The target is guanylate kinase from bacteria, an enzyme that passes a phosphate from ATP to GMP; the chain shown may be one domain of it. The binder is a small helical protein of 81 residues. Every structure and every binding outcome here is computed; none has been measured at the bench.

Target sequence: MNEQGLLVVISAPSGGGKTTIIRKVLERHDPRFVYSVSCTTRKPRQNEVDGKDYFFLSEAEFKKRIAEGEFIEWAIVHDNYYGTSRATIDHFLRQGKVVLLDIDIQGGIEVKRIYGDQALLIFIKPPSMHDLERRLRSRQSDSDAVIRKRLENARHELEKQSQYDAVITNDILENTVDQVIETIEKKIAELSQTESIRR

Starting binder sequence: DEIEKYIEAFIKEIDDPKELRKLIKILKKLYRILLRQMADKDDKDSKIRDKMIEIIDKMLKMLHKEYHEFYYFKDYDEDDQ

Computed backbone of the complex, before any changes:
């Protein structure tokens, strides 16, 4: 049993399936696994629940928490603030949980600096850039110029995959989910062995 | 208004995502420092500090909008559409 918990950062290029993979992992209903619920200043949608989908904050409260250094990362998306609370992550880690966090690759690198060996960085990549392009174009929501920019950024992100602890190719979703879970289990076993030796 | 237009033009000329990320990081640090000073507040420079916070908030909104339009990081909202 991992007494100090494990922070699992899952990153992928845009269109790489990160959100779907995380949802599938949580659907296995392992009680050790929790998702890091973000804070936002966006108003809740009709079917959203405070504390479950997001912690819905006023802008004033969000800025107060920025001043207090609460957020590991925060950003502005469509004029609303979004943030990942350090206090929430630390709370679950102290409970020995496996905390799932989906952030971009640069955020993952910063999290590794903060949490060290207690963080596991998993990079999810497409089978090829051609496959990623096909996925992005099939959504029919973006112009050609936007898609080309996303592919350019994805190439840069793929160059940074060596800074992640594990790289998993997402070709068949269920296999990818299995590999993510296996990677997490391997890390938990390694931490348990290290802890026994130090005692 | 005039300052706002100059800032917007400057931000739009940045086409390197590494430079955008670096500027966002710097401004976030300054933003937090100013917000902390506002909380500790009873000085004569508070009006200037409030103005600086307002300007940096505006810059951060412009930078995130520029970054989002070209280097989409919809991690917080990816499947909401």
């Amino acid at each position: 049993m991992n007494e100090q918990g494990l922070l699992v950062v899952i990153s992928a290029p845009s269109g790489g399936g990160k959100t779907t993979i995380i949802r599938k992992v949580l659907e296995r209903h392992d009680p050790r696994f929790v998702y890091s619920v973000s804070c936002t200043t966006r108003k809740p949608r009709q079917n959203e629940v405070d504390g479950k989908d997001y912690f819905f904050l006023s802008e004033a409260e969000f800025k107060k928490r920025i001043a207090e250094g609460e957020f590991i990362e925060w950003a502005i998306v469509h004029d609303n603030y979004y943030g990942t609370s350090r206090a929430t992550i630390d709370h679950f880690l102290r409970q020995g949980k496996v905390v799932l966090l989906d952030i971009d690759i640069q955020g993952g690198i910063e999290v590794k600096r903060i949490y060290g060996d207690q963080a596991l960085l998993i990079f999810i990549k497409p089978p090829s850039m051609h496959d990623l392009e096909r996925r992005l174009r099939s959504r029919q929501s973006d112009s050609d110029a936007v898609i080309r920019k996303r592919l350019e950024n994805a190439r840069h992100e793929l160059e940074k995959q060596s800074q992640y602890d594990a790289v998993i190719t997402n070709d068949i979703l269920e296999n990818t989910v299995d590999q993510v879970i296996e990677t997490i289990e391997k890390k938990i076993a390694e931490l348990s062995q290290t802890e026994s030796i130090r005692r | 208004d005039e300052i706002e237009k100059y800032i917007e033009a400057f931000i739009k000329e940045i086409d390197d995502p590494k430079e955008l990320r670096k500027l966002i990081k710097i401004l976030k640090k300054l933003y937090r420092i100013l917000l902390r000073q506002m909380a500790d507040k009873d000085d004569k420079d508070s009006k200037i500090r409030d103005k600086m916070i307002e300007i940096i908030d505006k810059m951060l909104k412009m930078l995130h909008k520029e970054y989002h339009e070209f280097y989409y990081f919809k991690d917080y909202d990816e499947d909401d559409q």

In the starting model, the binder lays two helices and its tail on the target. From helix 2, Leu35 rests on the target's Lys63, Ile66 and Ala67, Tyr31 lies against Ile66 and Trp74, and the side chain of Lys28 hydrogen-bonds to the backbone of Trp74. Helix 3 brings His64 to Ala75 and Ile76, and Phe70 and Tyr71 to Lys149. In the tail, Tyr76 sits among Ser38, Ala75 and Tyr82, while Asp77 forms a salt bridge with Arg45. Each trial below alters the best design so far, called the parent sequence.

Trial 1 changes proline 17 to glutamate (helix 2), alanine 39 to glutamine (the loop after it) and tyrosine 71 to proline (near the end of helix 3). Predicted engagement of the target persists essentially unchanged, so the parent sequence stays. Tyr71 leaves Lys149 and Asn153 of the target, and Pro71 rests on Ser14 and Arg150 instead. Glu17 reaches Asn153 but sits near the like-charged Glu157; Gln39 adds only a glancing touch. A new salt bridge from the binder's Asp15 to Lys149 may help offset the lost tyrosine contact.

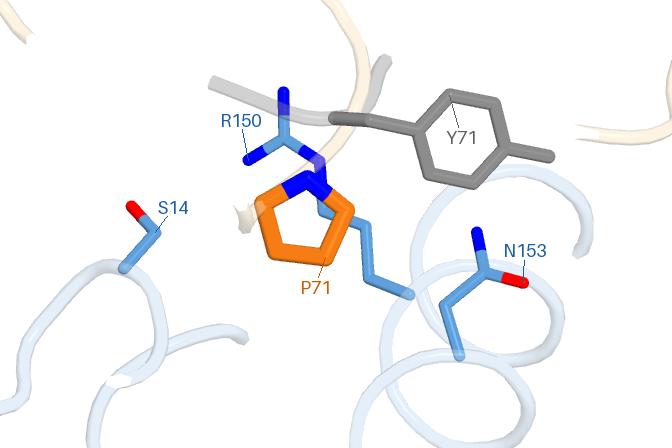
Tyrosine 71 to proline on the binder, with the old side chain in gray, the new one in orange, and the target's Ser14, Arg150 and Asn153 in blue. These views use one predicted model apiece and draw its polar contacts as dashes; only those that persist from model to model count as bonds in the text.

Trial 2 changes glutamate 13 to lysine (helix 1), methionine 62 to isoleucine (helix 3) and tyrosine 71 to arginine. On this prediction, the three changes would make binding no different, and the parent sequence is kept. Positions 13 and 62 have no lasting contact before or after. Arg71 gives up Lys149 and Asn153 and only grazes the target's Asp104, plausibly because two positive charges repel. The binder shifts, and its Asp75 picks up a salt bridge with Arg42.

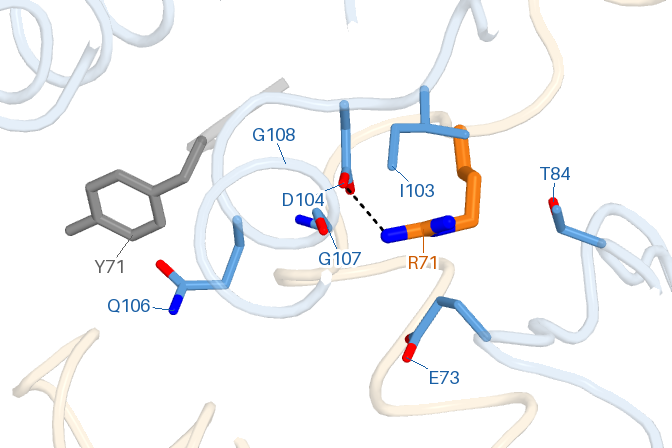
Tyrosine 71 to arginine on the binder, drawn with target residues including Glu73, Asp104 and Gln106.

Trial 3 changes leucine 35 to glutamine and arginine 36 to alanine, both in helix 2, and aspartate 77 to glutamate in the tail. The predicted change in binding is a decrease, and a large one; the parent sequence stands. Gln35 still touches Lys63 and Ala67 but loses Ile66, and Ala36 keeps only a trace of Arg36's contact with Ala67. Glu77, by contrast, gains: it pairs with Arg42 and Arg45 and reaches Tyr82. The harm may therefore lie in helix 2, where a polar glutamine suits Ile66 poorly, though the trial cannot separate the changes.

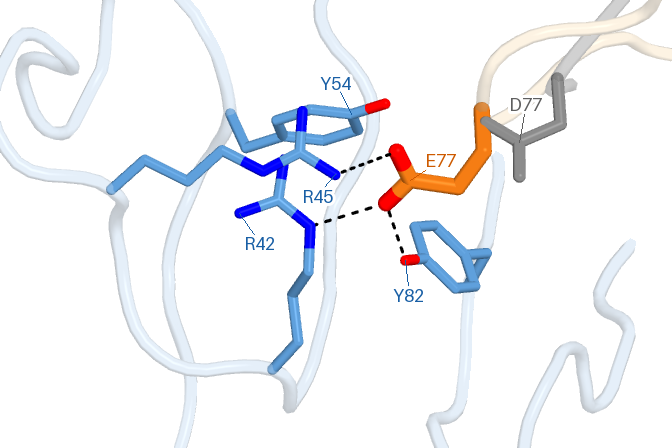
Aspartate 77 to glutamate on the binder, with the target's Arg42, Arg45, Tyr54 and Tyr82.

Trial 4 changes tyrosine 31 to aspartate (helix 2) and histidine 64 to phenylalanine (helix 3). The predicted binding is unchanged relative to the parent sequence, which remains in place. Asp31 has only faint contact with Ile66 and Trp74, where the tyrosine ring had lain. Phe64 stays against Ala75 and Ile76, a nonpolar pair that a nonpolar ring should suit, and this may balance the loss.

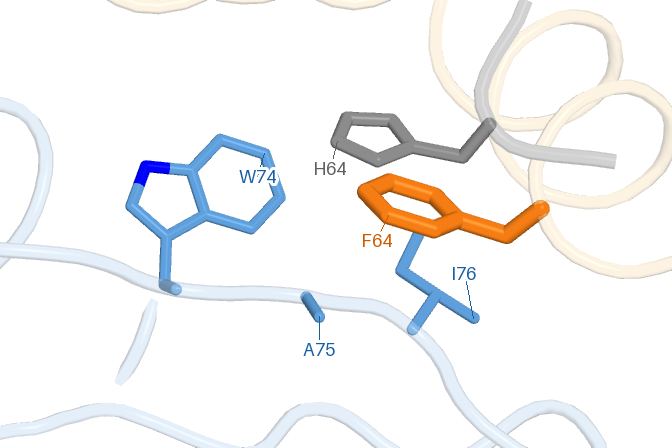
Histidine 64 to phenylalanine on the binder, with the target's Trp74, Ala75 and Ile76.

Trial 5 changes arginine 49 to valine and aspartate 57 to glutamate, both in helix 3, and tyrosine 76 to arginine in the tail. Carrying these changes, the binder is predicted to bind better than the parent sequence, and it becomes the new parent. Position 49 touches nothing steadily either way. Glu57 keeps the hydrogen bond to Tyr81 and, despite the nearby Glu59, adds a salt bridge with Lys63, which its longer side chain may allow. Arg76 abandons Tyr76's contacts and makes no lasting ones here, so its part in the gain is unclear. Elsewhere, the binder's Lys61 now pairs with the target's Asp79.

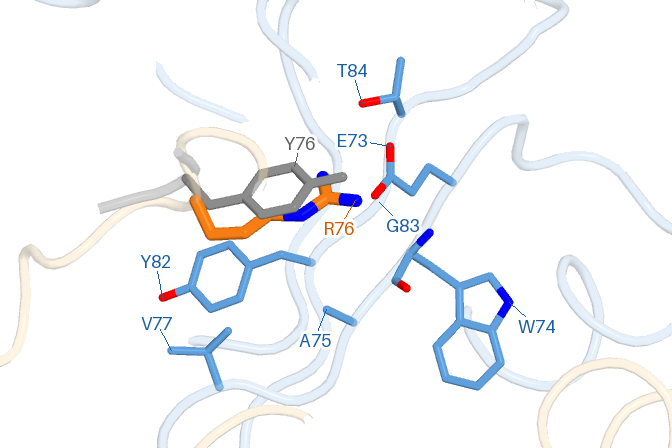
Tyrosine 76 to arginine on the binder, drawn with target residues including Glu73, Ala75 and Tyr82.

Trial 6 changes lysine 28 to tyrosine (helix 2), aspartate 77 to glutamate and aspartate 79 to alanine (both in the tail). With these in place, predicted binding falls, and the parent sequence is retained. Tyr28 keeps both the contact with Trp74 and the hydrogen bond to its backbone. Glu77 gains a hydrogen bond to Ser14 and a salt bridge with Arg150, while Ala79 loses a slight touch on Arg45. The binder also shifts. These contacts do not explain the drop.

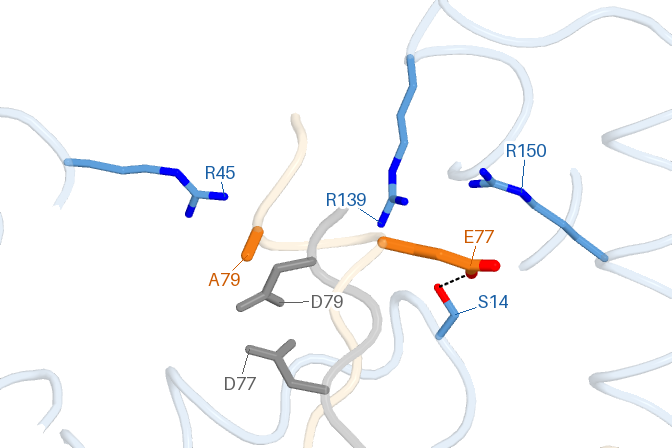
Aspartate 77 to glutamate and aspartate 79 to alanine on the binder, with the target's Ser14, Arg45, Arg139 and Arg150.

Trial 7 changes glutamate 69 to aspartate and phenylalanine 70 to tyrosine, neighbors in helix 3. Modelled engagement of the target holds steady, so the parent sequence carries on. The backbone hydrogen bond from position 69 to Arg150 disappears, leaving a light touch. Tyr70 stays on Lys149 and adds Asn153, a polar neighbor that may welcome its hydroxyl.

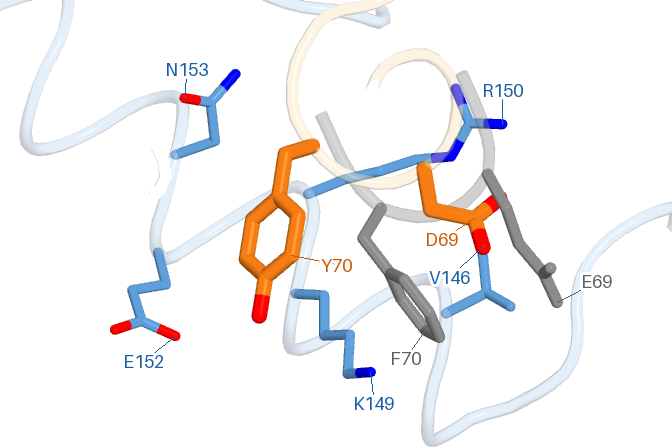
Phenylalanine 70 to tyrosine and glutamate 69 to aspartate on the binder, drawn with target residues including Lys149, Arg150 and Asn153.

Trial 8 changes lysine 28 to tyrosine, phenylalanine 70 to tyrosine and aspartate 79 to asparagine. On this prediction, the set would make binding much weaker, and the parent sequence is not replaced. Tyr28 still lies against Trp74 but lacks the hydrogen bond to its backbone. Tyr70 slips off Lys149, and Asn79 has no lasting contact. The lost contacts may contribute, but the trial does not show which change matters most.

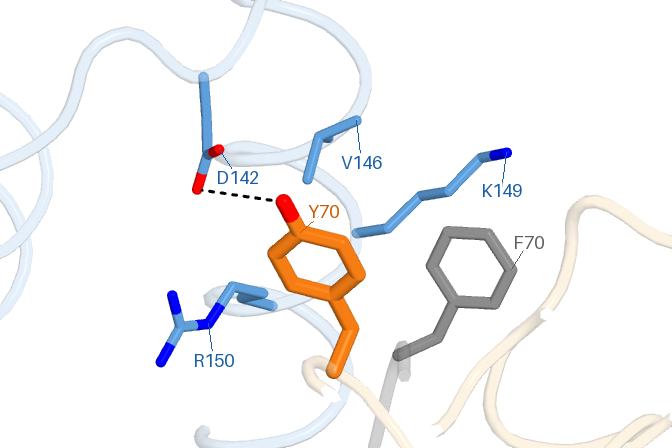
Phenylalanine 70 to tyrosine on the binder, with the target's Asp142, Val146, Lys149 and Arg150.

Trial 9 changes leucine 35 to tryptophan (helix 2), glutamate 57 to glutamine (helix 3) and lysine 74 to valine (tail). The predicted change in binding is a large decrease; the parent sequence remains. The model does not settle on a trustworthy placement, so the new contacts cannot be read. In the parent, Leu35 rests on Lys63 and Ile66, and Glu57 pairs with Lys63. Tryptophan may be too bulky for leucine's place, and neutral glutamine cannot keep the salt bridge, but the blame cannot be divided.

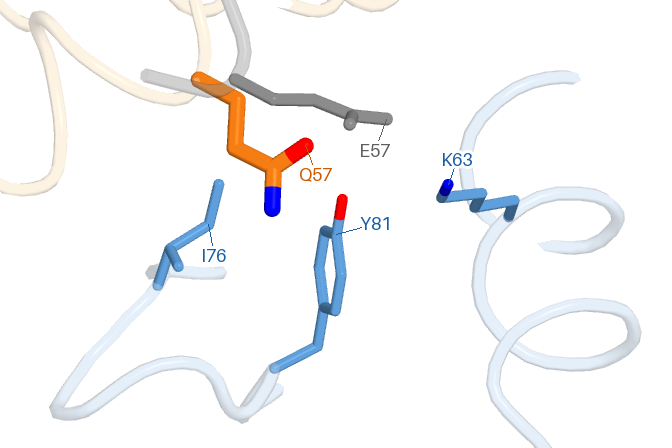
Glutamate 57 to glutamine on the binder, with the target's Lys63, Ile76 and Tyr81.

Trial 10 changes histidine 64 to serine (helix 3) and aspartate 79 to glutamate (tail). Predicted binding is unchanged relative to the parent sequence, which is kept. Ser64 gives up the broad contact with Ala75 and Ile76, but its side chain hydrogen-bonds to the backbone of Ile76, a plausible compensation. Glu79 loses only a faint touch on Arg45.

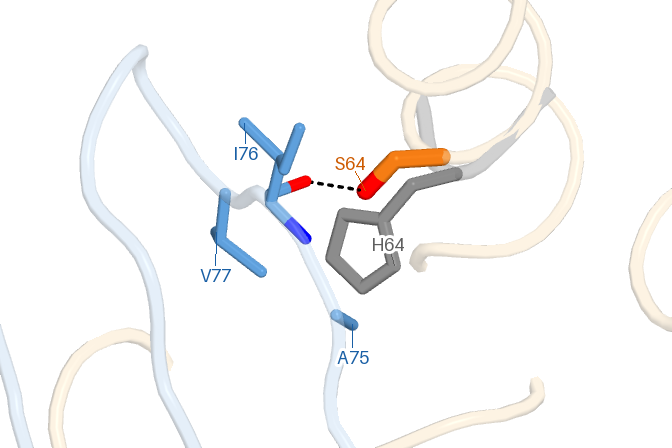
Histidine 64 to serine on the binder, with the target's Ala75, Ile76 and Val77.

Trial 11 changes lysine 28 to valine (helix 2) and aspartate 77 to phenylalanine (tail). Carrying both, the binder is predicted to bind like the parent sequence, which stays. Val28 remains against Trp74 without the hydrogen bond to its backbone. Phe77 settles on Tyr82, and this contact between aromatic residues may make up the difference.

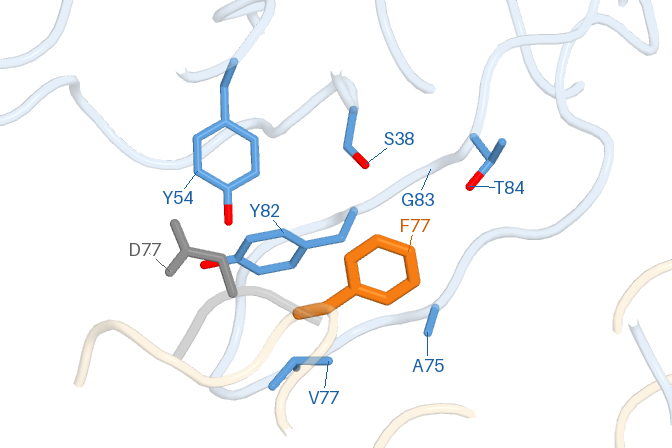
Aspartate 77 to phenylalanine on the binder, drawn with target residues including Tyr54, Ala75 and Tyr82.

Trial 12 changes tyrosine 31 to methionine (helix 2) and tyrosine 72 to aspartate (just past helix 3). With these in place, predicted binding stays level, and the parent sequence is unchanged. Met31 keeps Trp74 but loses Ile66 and the hydrogen bond to Tyr81. Asp72 replaces a loose tyrosine with a hydrogen bond to Ser14 and a salt bridge with Arg139. Opposite charges make that a sensible match, perhaps enough to cover the loss at position 31.

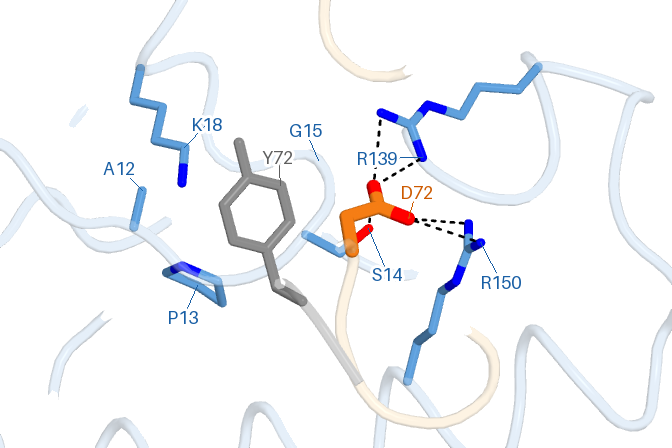
Tyrosine 72 to aspartate on the binder, drawn with target residues including Ser14, Lys18 and Arg139.

Trial 13 changes histidine 68 to isoleucine (helix 3) and tyrosine 72 to glycine. Engagement of the target is predicted to intensify, and this design becomes the new parent. Ile68 moves from a slight touch on Arg150 to a contact with Asp104. Gly72 hydrogen-bonds through its backbone to Ser14 and Arg135; having no side chain, it may let the chain come close. The binder shifts as well, and its Lys12 and Asp15 gain contacts at Arg150, Lys149 and Asn153, so the gain cannot be assigned to either change alone.

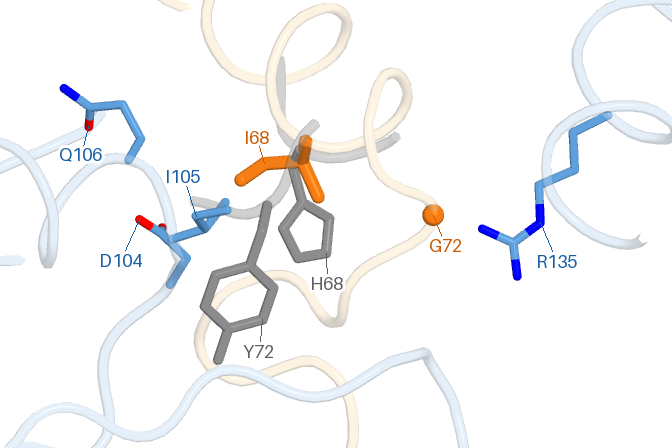
Tyrosine 72 to glycine and histidine 68 to isoleucine on the binder, with the target's Asp104, Ile105, Gln106 and Arg135.

Trial 14 changes arginine 21 to glutamate (helix 2) and aspartate 75 to serine (tail). On this prediction, the pair would make binding no different, and the parent sequence holds its place. Glu21 loses Arg21's salt bridge with Glu157 and its hydrogen bond to Gln163, keeping a faint touch on Ile109. Ser75 removes a negative charge from beside the target's Asp104, which may offset that loss.

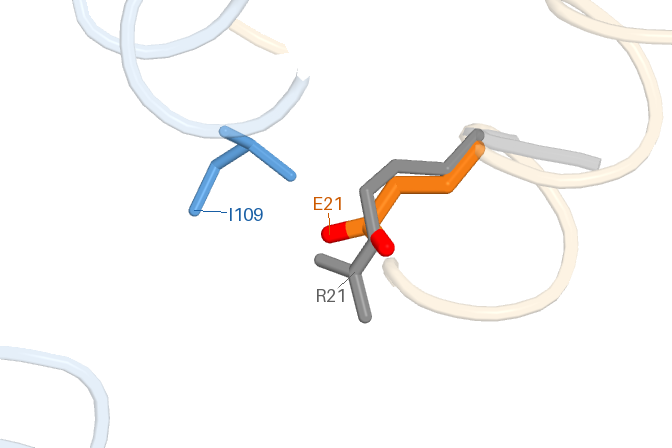
Arginine 21 to glutamate on the binder, with the target's Ile109.

Trial 15 changes lysine 18 to aspartate (helix 2), tyrosine 71 to proline (helix 3) and aspartate 79 to glutamate (tail). The predicted change in binding is a decrease, so the parent sequence is kept. Asp18 gains a hydrogen bond to His156, and position 79 has no lasting contact either way. Pro71 loses the contact and hydrogen bond that Tyr71 makes with Glu157 in this parent, a possible cause. The binder also settles in a different placement, which clouds the comparison.

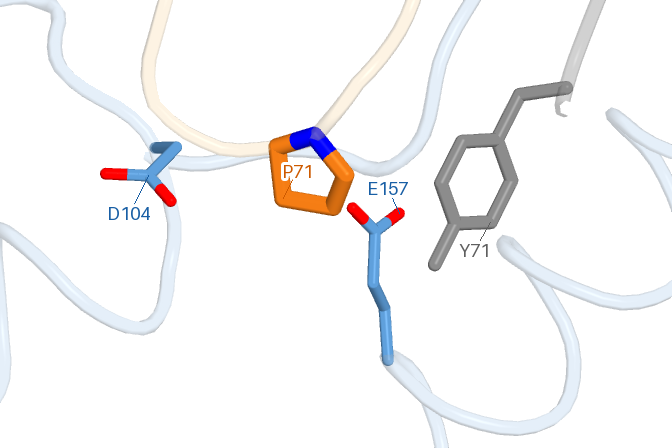
Tyrosine 71 to proline on the binder, with the target's Asp104 and Glu157.

The best design overall is the one from trial 13. It differs from the start by arginine 49 to valine, aspartate 57 to glutamate, histidine 68 to isoleucine, tyrosine 72 to glycine and tyrosine 76 to arginine, and it is predicted to bind far better than the start.

Best binder sequence: DEIEKYIEAFIKEIDDPKELRKLIKILKKLYRILLRQMADKDDKDSKIVDKMIEIIEKMLKMLHKEYIEFYGFKDRDEDDQ

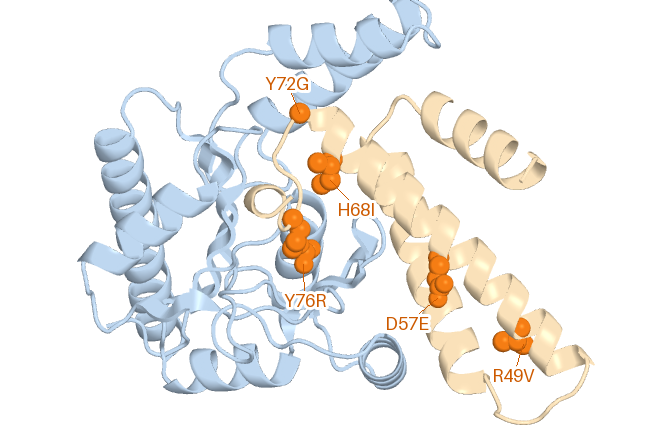
The whole final complex, with the target in pale blue, the binder in pale orange, and the side chains that differ from the start as orange spheres.

In this model, the target wants a nonpolar side chain of moderate size at position 35, against Lys63 and Ile66: glutamine and tryptophan both appear in sharply weaker designs, though never alone. At position 57, the predictions favor glutamate, which pairs with Lys63 and bonds to Tyr81; its arrival and its loss both came in company. Glycine at 72 brings the backbone to Ser14 and Arg135, and aspartate there held level. Arg76 makes no steady contact when it first appears, but in the best design it pairs with Glu73 and Asp104 of the target, a good use of positive charge.

Other positions look forgiving. Position 31 tolerates aspartate or methionine, and position 64 phenylalanine or serine, in the combinations tried. At 28, tyrosine appears only in weaker designs, while valine held level, so the lysine's hydrogen bond is not clearly essential. Tyr71 was replaceable early on, but is better kept once it reaches Glu157. More contacts at position 77 did not bring stronger predicted binding. The predictions favor protecting Leu35 and Glu57, matching charge around Lys63, Glu73 and Asp104, and avoiding polar or oversized replacements at position 35.